Scientist: The target is a BrnT family toxin from Betaproteobacteria, possibly just one domain: MAIKRIYKYSLTRTINASTIICMETQLIWDEAKRRENLAKHGLDFADAGEVLDSRFRMDTPVRRGGEDRIESVSYALGFLAVLTVVHTERDGAARVISFRPANREQREIYDAWLENECDEP

The starting binder is a nanobody, numbered sequentially along its chain: QVQLQESGGGLVEAGGSLRLSCLGSGLFSSLDRTGWFRQAPGKEREFVASISRSGDSTNYADSVKGRFTISRDNAKNTVYLQMSSLKPEDTAVYYCAGLDDDYRIVWGQGTQVTVSS

Modelled complex:
Amino acid sequence: MAIKRIYKYSLTRTINASTIICMETQLIWDEAKRRENLAKHGLDFADAGEVLDSRFRMDTPVRRGGEDRIESVSYALGFLAVLTVVHTERDGAARVISFRPANREQREIYDAWLENECDEP
Amino acid sequence: QVQLQESGGGLVEAGGSLRLSCLGSGLFSSLDRTGWFRQAPGKEREFVASISRSGDSTNYADSVKGRFTISRDNAKNTVYLQMSSLKPEDTAVYYCAGLDDDYRIVWGQGTQVTVSS
């Protein structure tokens, strides 16, 4: 069974007394893959922060072709959907590989995990 | 595939009430959660409320808690948003959204809500 983790982070950069910019996880991707994913799943890699910055994020390590990747699952879009993002770290940024709704099995696993791990949604 | 049609929008005075409806056609019962979002001119679309397939789990944006109620009638394939104590800041195009059988996000066309002061 893959190791499960709750993972969230954000960076806050204070520019001056009147402005604070909260820097979220930087995302990078292969543009051809972004277009393919958008056409197939209706989800834009640019919005993967909905999952990657979520306080309810469940991470499962995965391996593909000798590369270590993470599959992150979370409720997103105001709890409308459970979405999954496959990604890896590249130079301090998250390289997004796929972004799609979780299937029924993944949703059931995630919901069970969340009930055992989280105080609230 | 699945299509969503909003209705019930209109012009209403501040403090008033409206009920929006989102009618699903096709395989509406395949949607797990359904939700409402809104977009005011020049602003990003924002989450308003969502409801599980059974209706037992609901979530609301902080700005609408206590004023808006999401509900569903699965026999009619319809999700409702009851809006009360409306404010001018609630003025927006309201969209319903859900997932189709291919896990695509399906959006309705939107219905305008205008709250006059």
């Amino acid at each position: 069974m893959a190791i499960k983790r709750i993972y969230k982070y954000s960076l806050t950069r204070t520019i001056n007394a009147s402005t604070i910019i909260c820097m979220e996880t930087q995302l990078i991707w292969d543009e051809a893959k972004r277009r393919e994913n958008l056409a197939k799943h209706g989800l834009d890699f640019a919005d993967a922060g909905e999952v990657l910055d979520s306080r309810f994020r469940m991470d499962t390590p995965v391996r593909r072709g000798g590369e270590d990747r993470i599959e992150s699952v979370s409720y997103a879009l105001g709890f409308l959907a459970v979405l999954t993002v496959v990604h890896t770290e590249r130079d301090g940024a998250a390289r997004v590989i796929s972004f799609r709704p979780a299937n029924r099995e993944q949703r059931e696993i995630y919901d069970a995990w969340l009930e055992n791990e989280c105080d609230e949604p | 595939q699945v299509q969503l049609q909003e209705s019930g929008g209109g012009l209403v005075e501040a403090g008033g009430s409206l009920r929006l409806s989102c009618l699903g056609s096709g395989l509406f019962s395949s949607l797990d959660r359904t939700g409402w979002f809104r977009q005011a001119p020049g602003k990003e679309r924002e989450f308003v409320a969502s409801i599980s397939r059974s209706g037992d789990s609901t979530n609301y944006a902080d700005s609408v808690k206590g004023r808006f109620t999401i509900s569903r009638d699965n026999a009619k394939n319809t999700v409702y948003l009851q809006m009360s104590s409306l404010k001018p800041e609630d003025t927006a195009v309201y969209y319903c959204a859900g997932l189709d059988d291919d896990y695509r996000i399906v959006w309705g066309q939107g219905t305008q809500v205008t709250v006059s002061s």

How does it sit on the toxin?

Colleague: It has no reliably predicted position. All structures and binding outcomes here are computed, and none is measured.

Scientist: Is L99->I, in the binder's CDR3, expected to keep, gain or lose binding?

Colleague: It likely keeps about the same binding. Moving the branch of this hydrophobic side chain leaves the pose unresolved, so the start remains our working design.

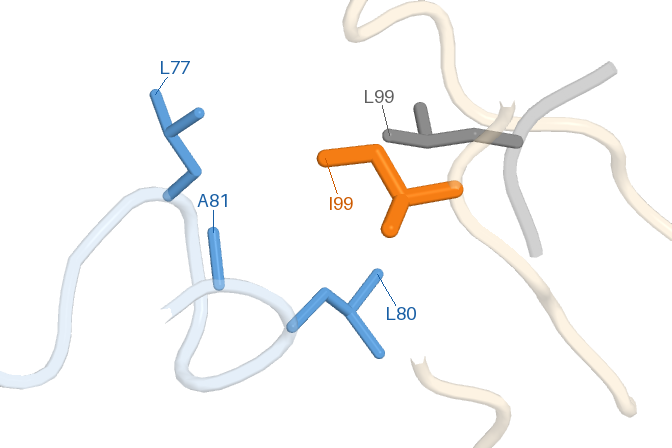
L99->I near target L77, L80 and A81, with the old binder overlaid on the new pose, the old side chain gray, the new one orange and the target blue. Here and below, any dashes link polar atoms that lie close in one sampled model; the text follows the consensus of the predictions, so the two can differ.

Scientist: Is S50->H, in CDR2, worth synthesizing for tighter binding?

Colleague: No, it is predicted to bind worse. A bulky ring replaces a small hydroxyl, but neither version docks convincingly, so contacts cannot explain the loss.

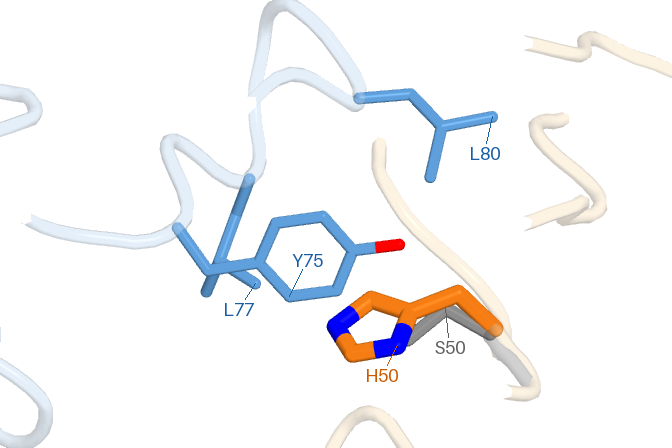
S50->H near target Y75, L77 and L80, with the old binder overlaid on the new pose.

Scientist: And S50->G: tighter, looser or the same?

Colleague: Looser, by prediction, and still without a settled pose. Since both enlarging and removing the side chain hurt, serine itself may offer something useful. It stays.

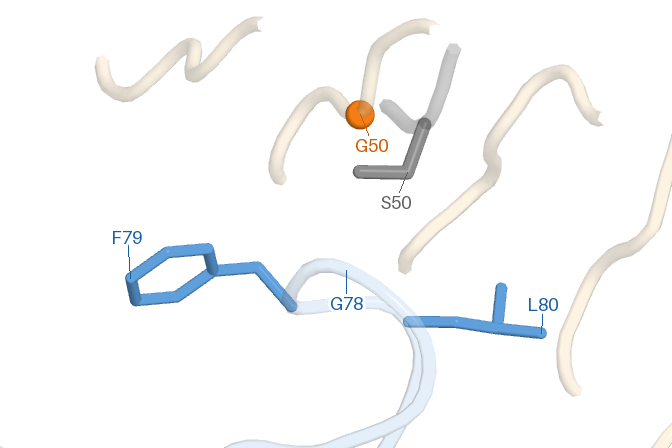
S50->G near target G78, F79 and L80.

Scientist: Is Y103->P, in CDR3, a gain or a loss?

Colleague: A large predicted gain. The nanobody now takes a definite position, with its P103 against target P101. Proline offers a compact nonpolar surface and restricts the backbone, which may help shape the loop to fit. This becomes the working design.

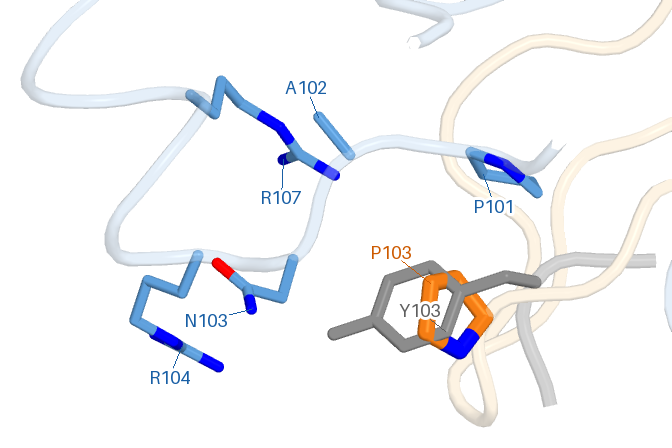
Y103->P near target P101, A102, N103, R104 and R107.

Scientist: What should I expect from R33->A + T34->A in CDR1, together with G98->T in CDR3?

Colleague: A likely gain, and we keep all three. Binder R33 hydrogen-bonds to the backbone of target F79 and rests against target L80, whereas alanine only grazes L80. Position 34 brushes L80 either way, position 98 loses its faint contact with it, and binder L99 leaves target A81. These lost contacts don't explain an improvement, and no single mutation can take credit.

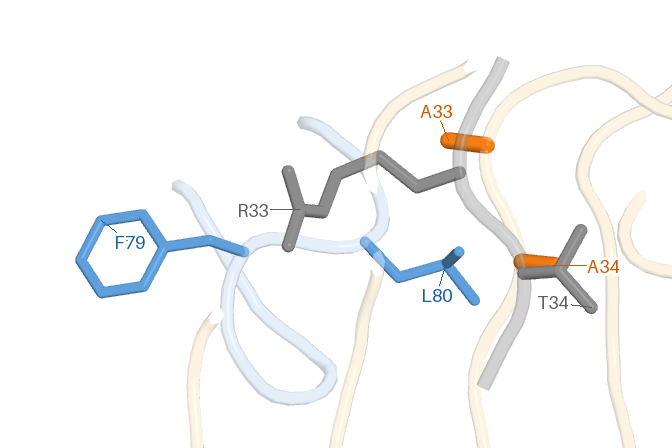
R33->A and T34->A near target F79 and L80.

Scientist: Would D100->S + R104->A, both in CDR3, be worth making?

Colleague: Yes, the pair is predicted to bind better and joins the working design. Position 100 has no lasting target contact before or after. Alanine at 104 lies against target H41 as arginine does, and binder P103 gains a backbone hydrogen bond to H41. Trimming two charged side chains may let the loop settle, though their effects aren't separated.

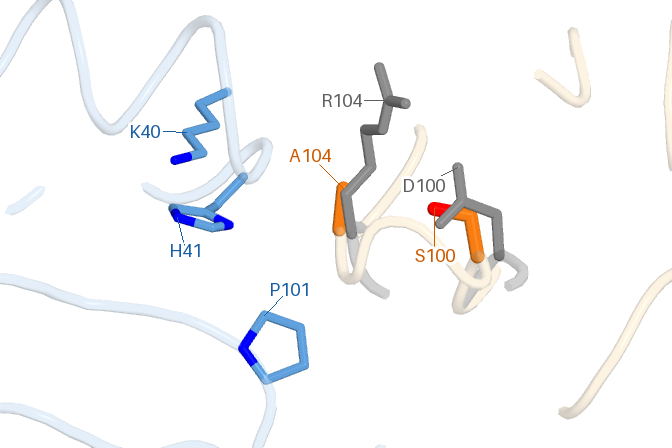
R104->A and D100->S near target K40, H41 and P101.

Scientist: What is the verdict on A34->K + P103->N?

Colleague: Far looser in the prediction, with no dependable pose. In the working design, A34 skims target L80, while P103 meets target P101 and bonds to H41. A long, charged lysine may suit the leucine's surroundings poorly, and asparagine gives up the proline ring. Either could be responsible.

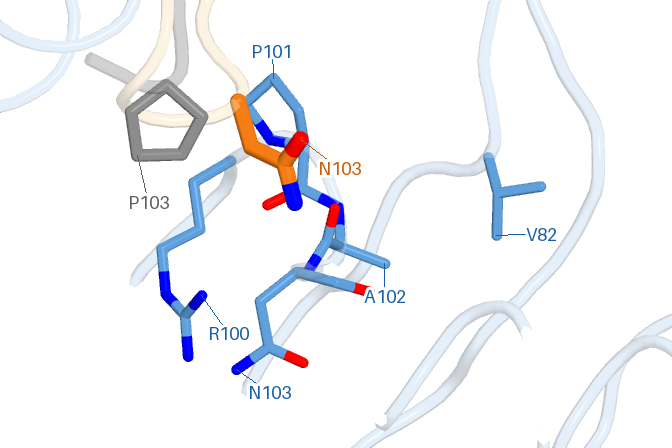
P103->N overlaid on the earlier pose, near target V82, R100, P101, A102 and N103.

Scientist: Does A104->P come out as a gain or a loss?

Colleague: A large predicted loss. Alanine sits against target H41, but with proline the docking becomes uncertain. Both neighbors, binder P103 and I105, make backbone hydrogen bonds with H41, so a second consecutive proline may force that stretch out of shape.

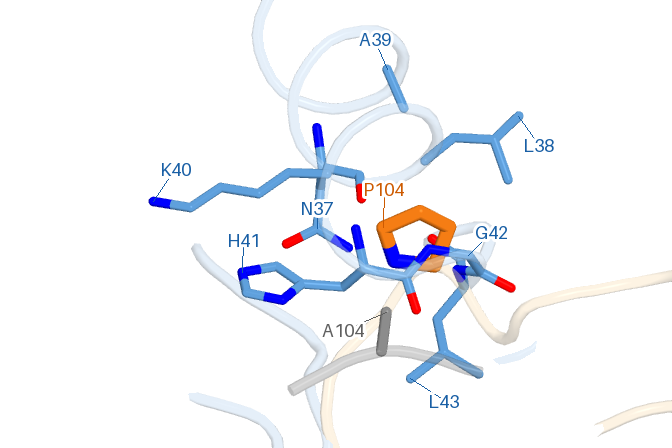
A104->P overlaid on the earlier pose, near target residues N37 through L43.

Scientist: Would A104->N keep, gain or lose binding?

Colleague: It is expected to keep it. Asparagine preserves the packing against target H41 and adds hydrogen bonds to H41 and the target K40 backbone, while binder P103 loses its bond to H41. That trade, and the cost of taking an amide out of water, may cancel any benefit. We stay with alanine.

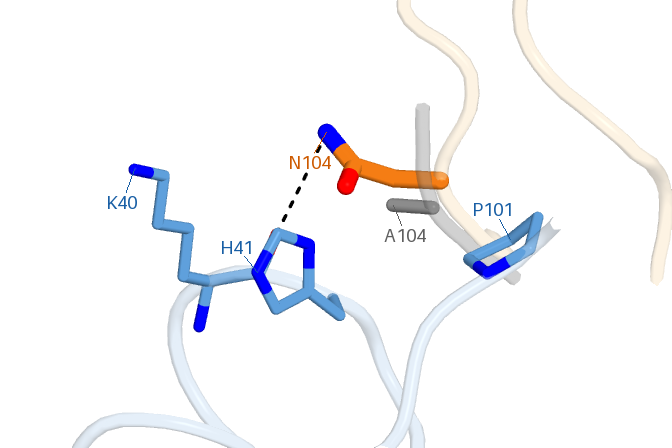
A104->N near target K40, H41 and P101.

Scientist: Is I105->Q, in CDR3, worth synthesizing?

Colleague: No, it is predicted to bind much worse and has no clear pose. Isoleucine pairs its backbone with that of target H41 and nestles among target L43, L77 and P101. A polar amide is presumably a poor match for that hydrophobic cluster.

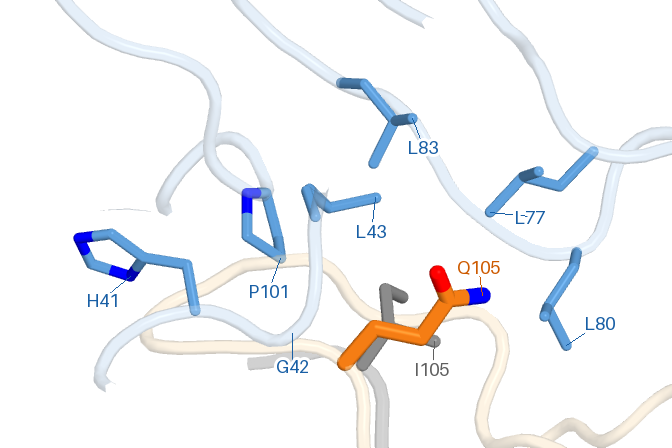
I105->Q overlaid on the earlier pose, near target H41, L43, L77 and P101.

Scientist: Tighter, looser or the same for S50->G + I105->V?

Colleague: Much looser, as modelled, and the binder loses its defined position. Glycine removes the hydroxyl through which S50 can bond to the target G78 backbone. Valine is one carbon short of isoleucine and may underfill the hydrophobic cluster. S50->G also hurts on its own in the starting design, so valine cannot be singled out.

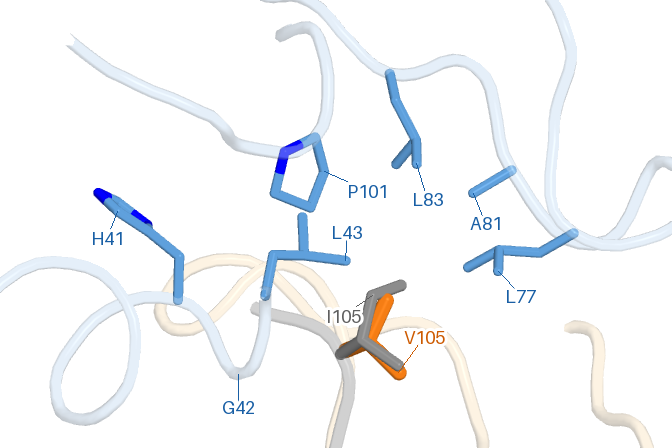
I105->V overlaid on the earlier pose, near target H41, L43, L77 and P101.

Scientist: How does A97->L + L99->Y + I105->Y fare, all in CDR3?

Colleague: As a large predicted loss, with no trustworthy pose. In the working design, A97 just reaches target L80, L99 leans on target P101, and I105 occupies the cluster. All three side chains grow, so crowding is plausible, but its source is unclear.

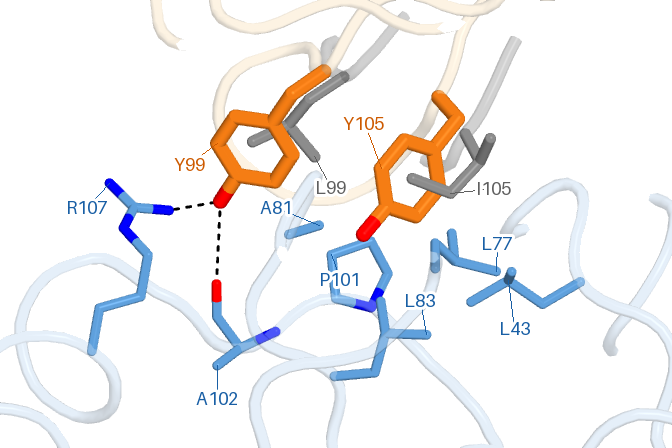
I105->Y and L99->Y near target L43, L77, A81, L83 and P101.

Scientist: Should A33->R + P103->T keep, gain or lose binding?

Colleague: Binding is likely to stay about level. The restored arginine bonds to the target F79 backbone and presses against L80. Threonine keeps the backbone bond to target H41 but loses the packing with P101. Binder D102 gains a salt bridge to target R107, and binder I105 reaches L80. These extra contacts bring no net predicted benefit, so the working design stands, but proline is evidently not the only workable residue at 103.

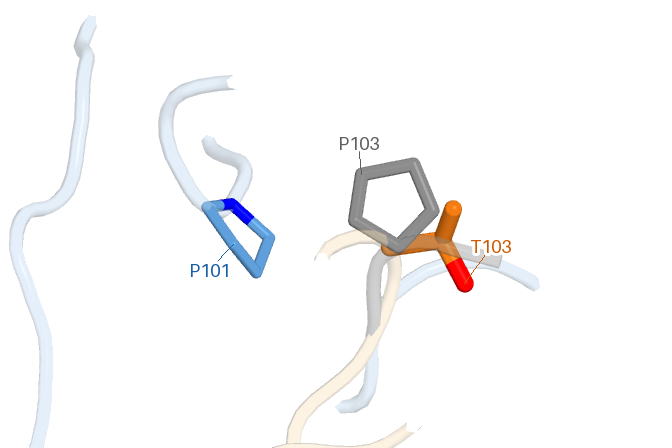
P103->T near target P101.

Scientist: Is P103->T + I105->L worth making?

Colleague: No, it is expected to bind worse, although it still docks. Both backbone bonds to target H41 survive, and binder D102 again pairs with target R107. Leucine meets target L43 and L77, but neither it nor threonine packs against P101. Since threonine is tolerated alongside R33, leucine's different branching is a suspect, though this variant doesn't isolate it.

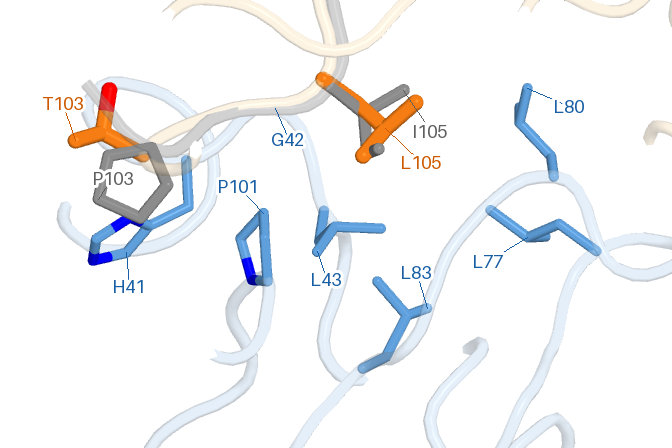
I105->L and P103->T near target H41, L43, L77 and P101.

Scientist: What is the verdict on N59->E in CDR2, together with L99->N?

Colleague: Far looser by prediction, with the pose unresolved. Binder N59 normally lies against target F79, and L99 against target P101. Placing a charge beside the aromatic ring and an amide beside the proline could each spoil a nonpolar contact.

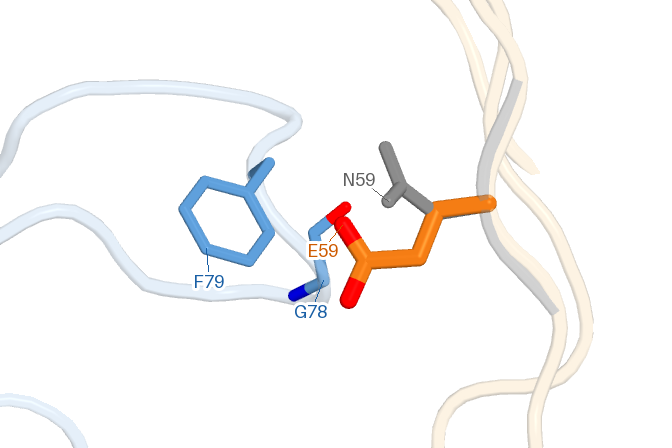
N59->E overlaid on the earlier pose, near target G78 and F79.

Scientist: Is A34->M + I105->Y a gain or a loss?

Colleague: A large predicted loss, again without reliable docking. Methionine adds bulk where alanine lightly meets target L80, and tyrosine brings a broad ring and a hydroxyl to isoleucine's place among target L43, L77 and P101. Both variants containing Y105 do badly, which suggests a poor fit, but both carry other mutations.

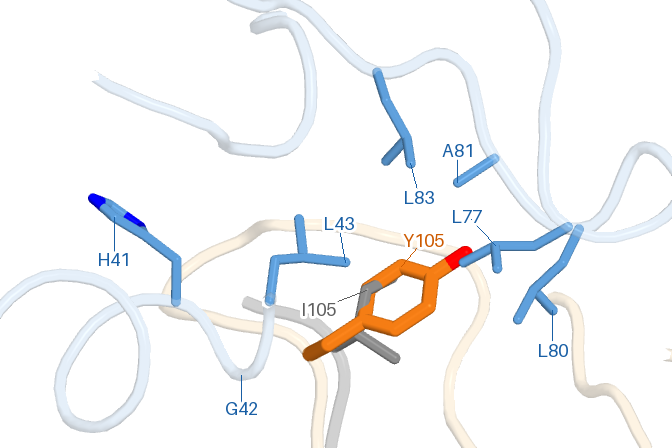
I105->Y overlaid on the earlier pose, near target H41, L43, L77 and L80.

Scientist: Which design is best overall?

Colleague: The one carrying R33->A + T34->A + G98->T + D100->S + Y103->P + R104->A. It has a confidently modelled interface and is predicted to bind far better than the start.

Its sequence is: QVQLQESGGGLVEAGGSLRLSCLGSGLFSSLDAAGWFRQAPGKEREFVASISRSGDSTNYADSVKGRFTISRDNAKNTVYLQMSSLKPEDTAVYYCATLSDDPAIVWGQGTQVTVSS

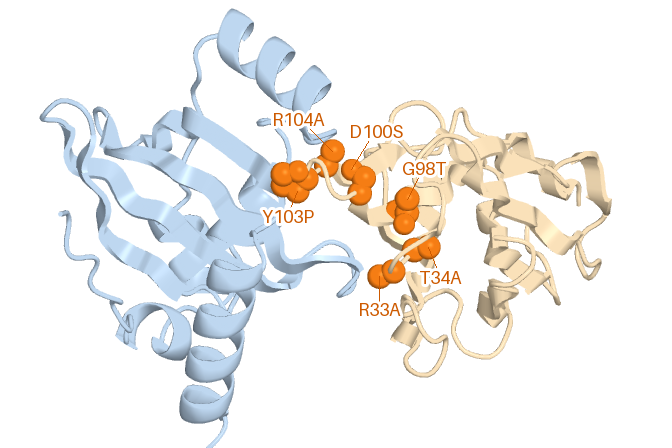
The final complex, with the target pale blue, the binder pale orange and side chains that differ from the start as orange spheres.

Scientist: So what does this target want from a binder?

Colleague: The predictions favor nonpolar packing secured by hydrogen bonds to the backbone. Binder I105 is central, filling the space among target L43, L77 and P101 while pairing its backbone with H41. Binder L99 and P103 add compact nonpolar contacts with P101, and A104 suffices against H41, where asparagine also works.

Around target residues 77 to 80, the binder's framework aromatics contribute, with F37 against L77 and L80, and F47 against L77 and G78. The small, polar S50 bonds to the G78 backbone, and the uncharged N59 meets F79. Binder W107 rests on target G42 and bonds to its backbone.

The predictions argue against glutamine at 105, proline at 104, and histidine or glycine at 50. On the weaker evidence of combined mutations, they also discourage reshaping I105, enlarging 34 or 97, putting polar groups at 99 or adding charge at 59. Extra hydrogen bonds and salt bridges do not by themselves bring tighter predicted binding.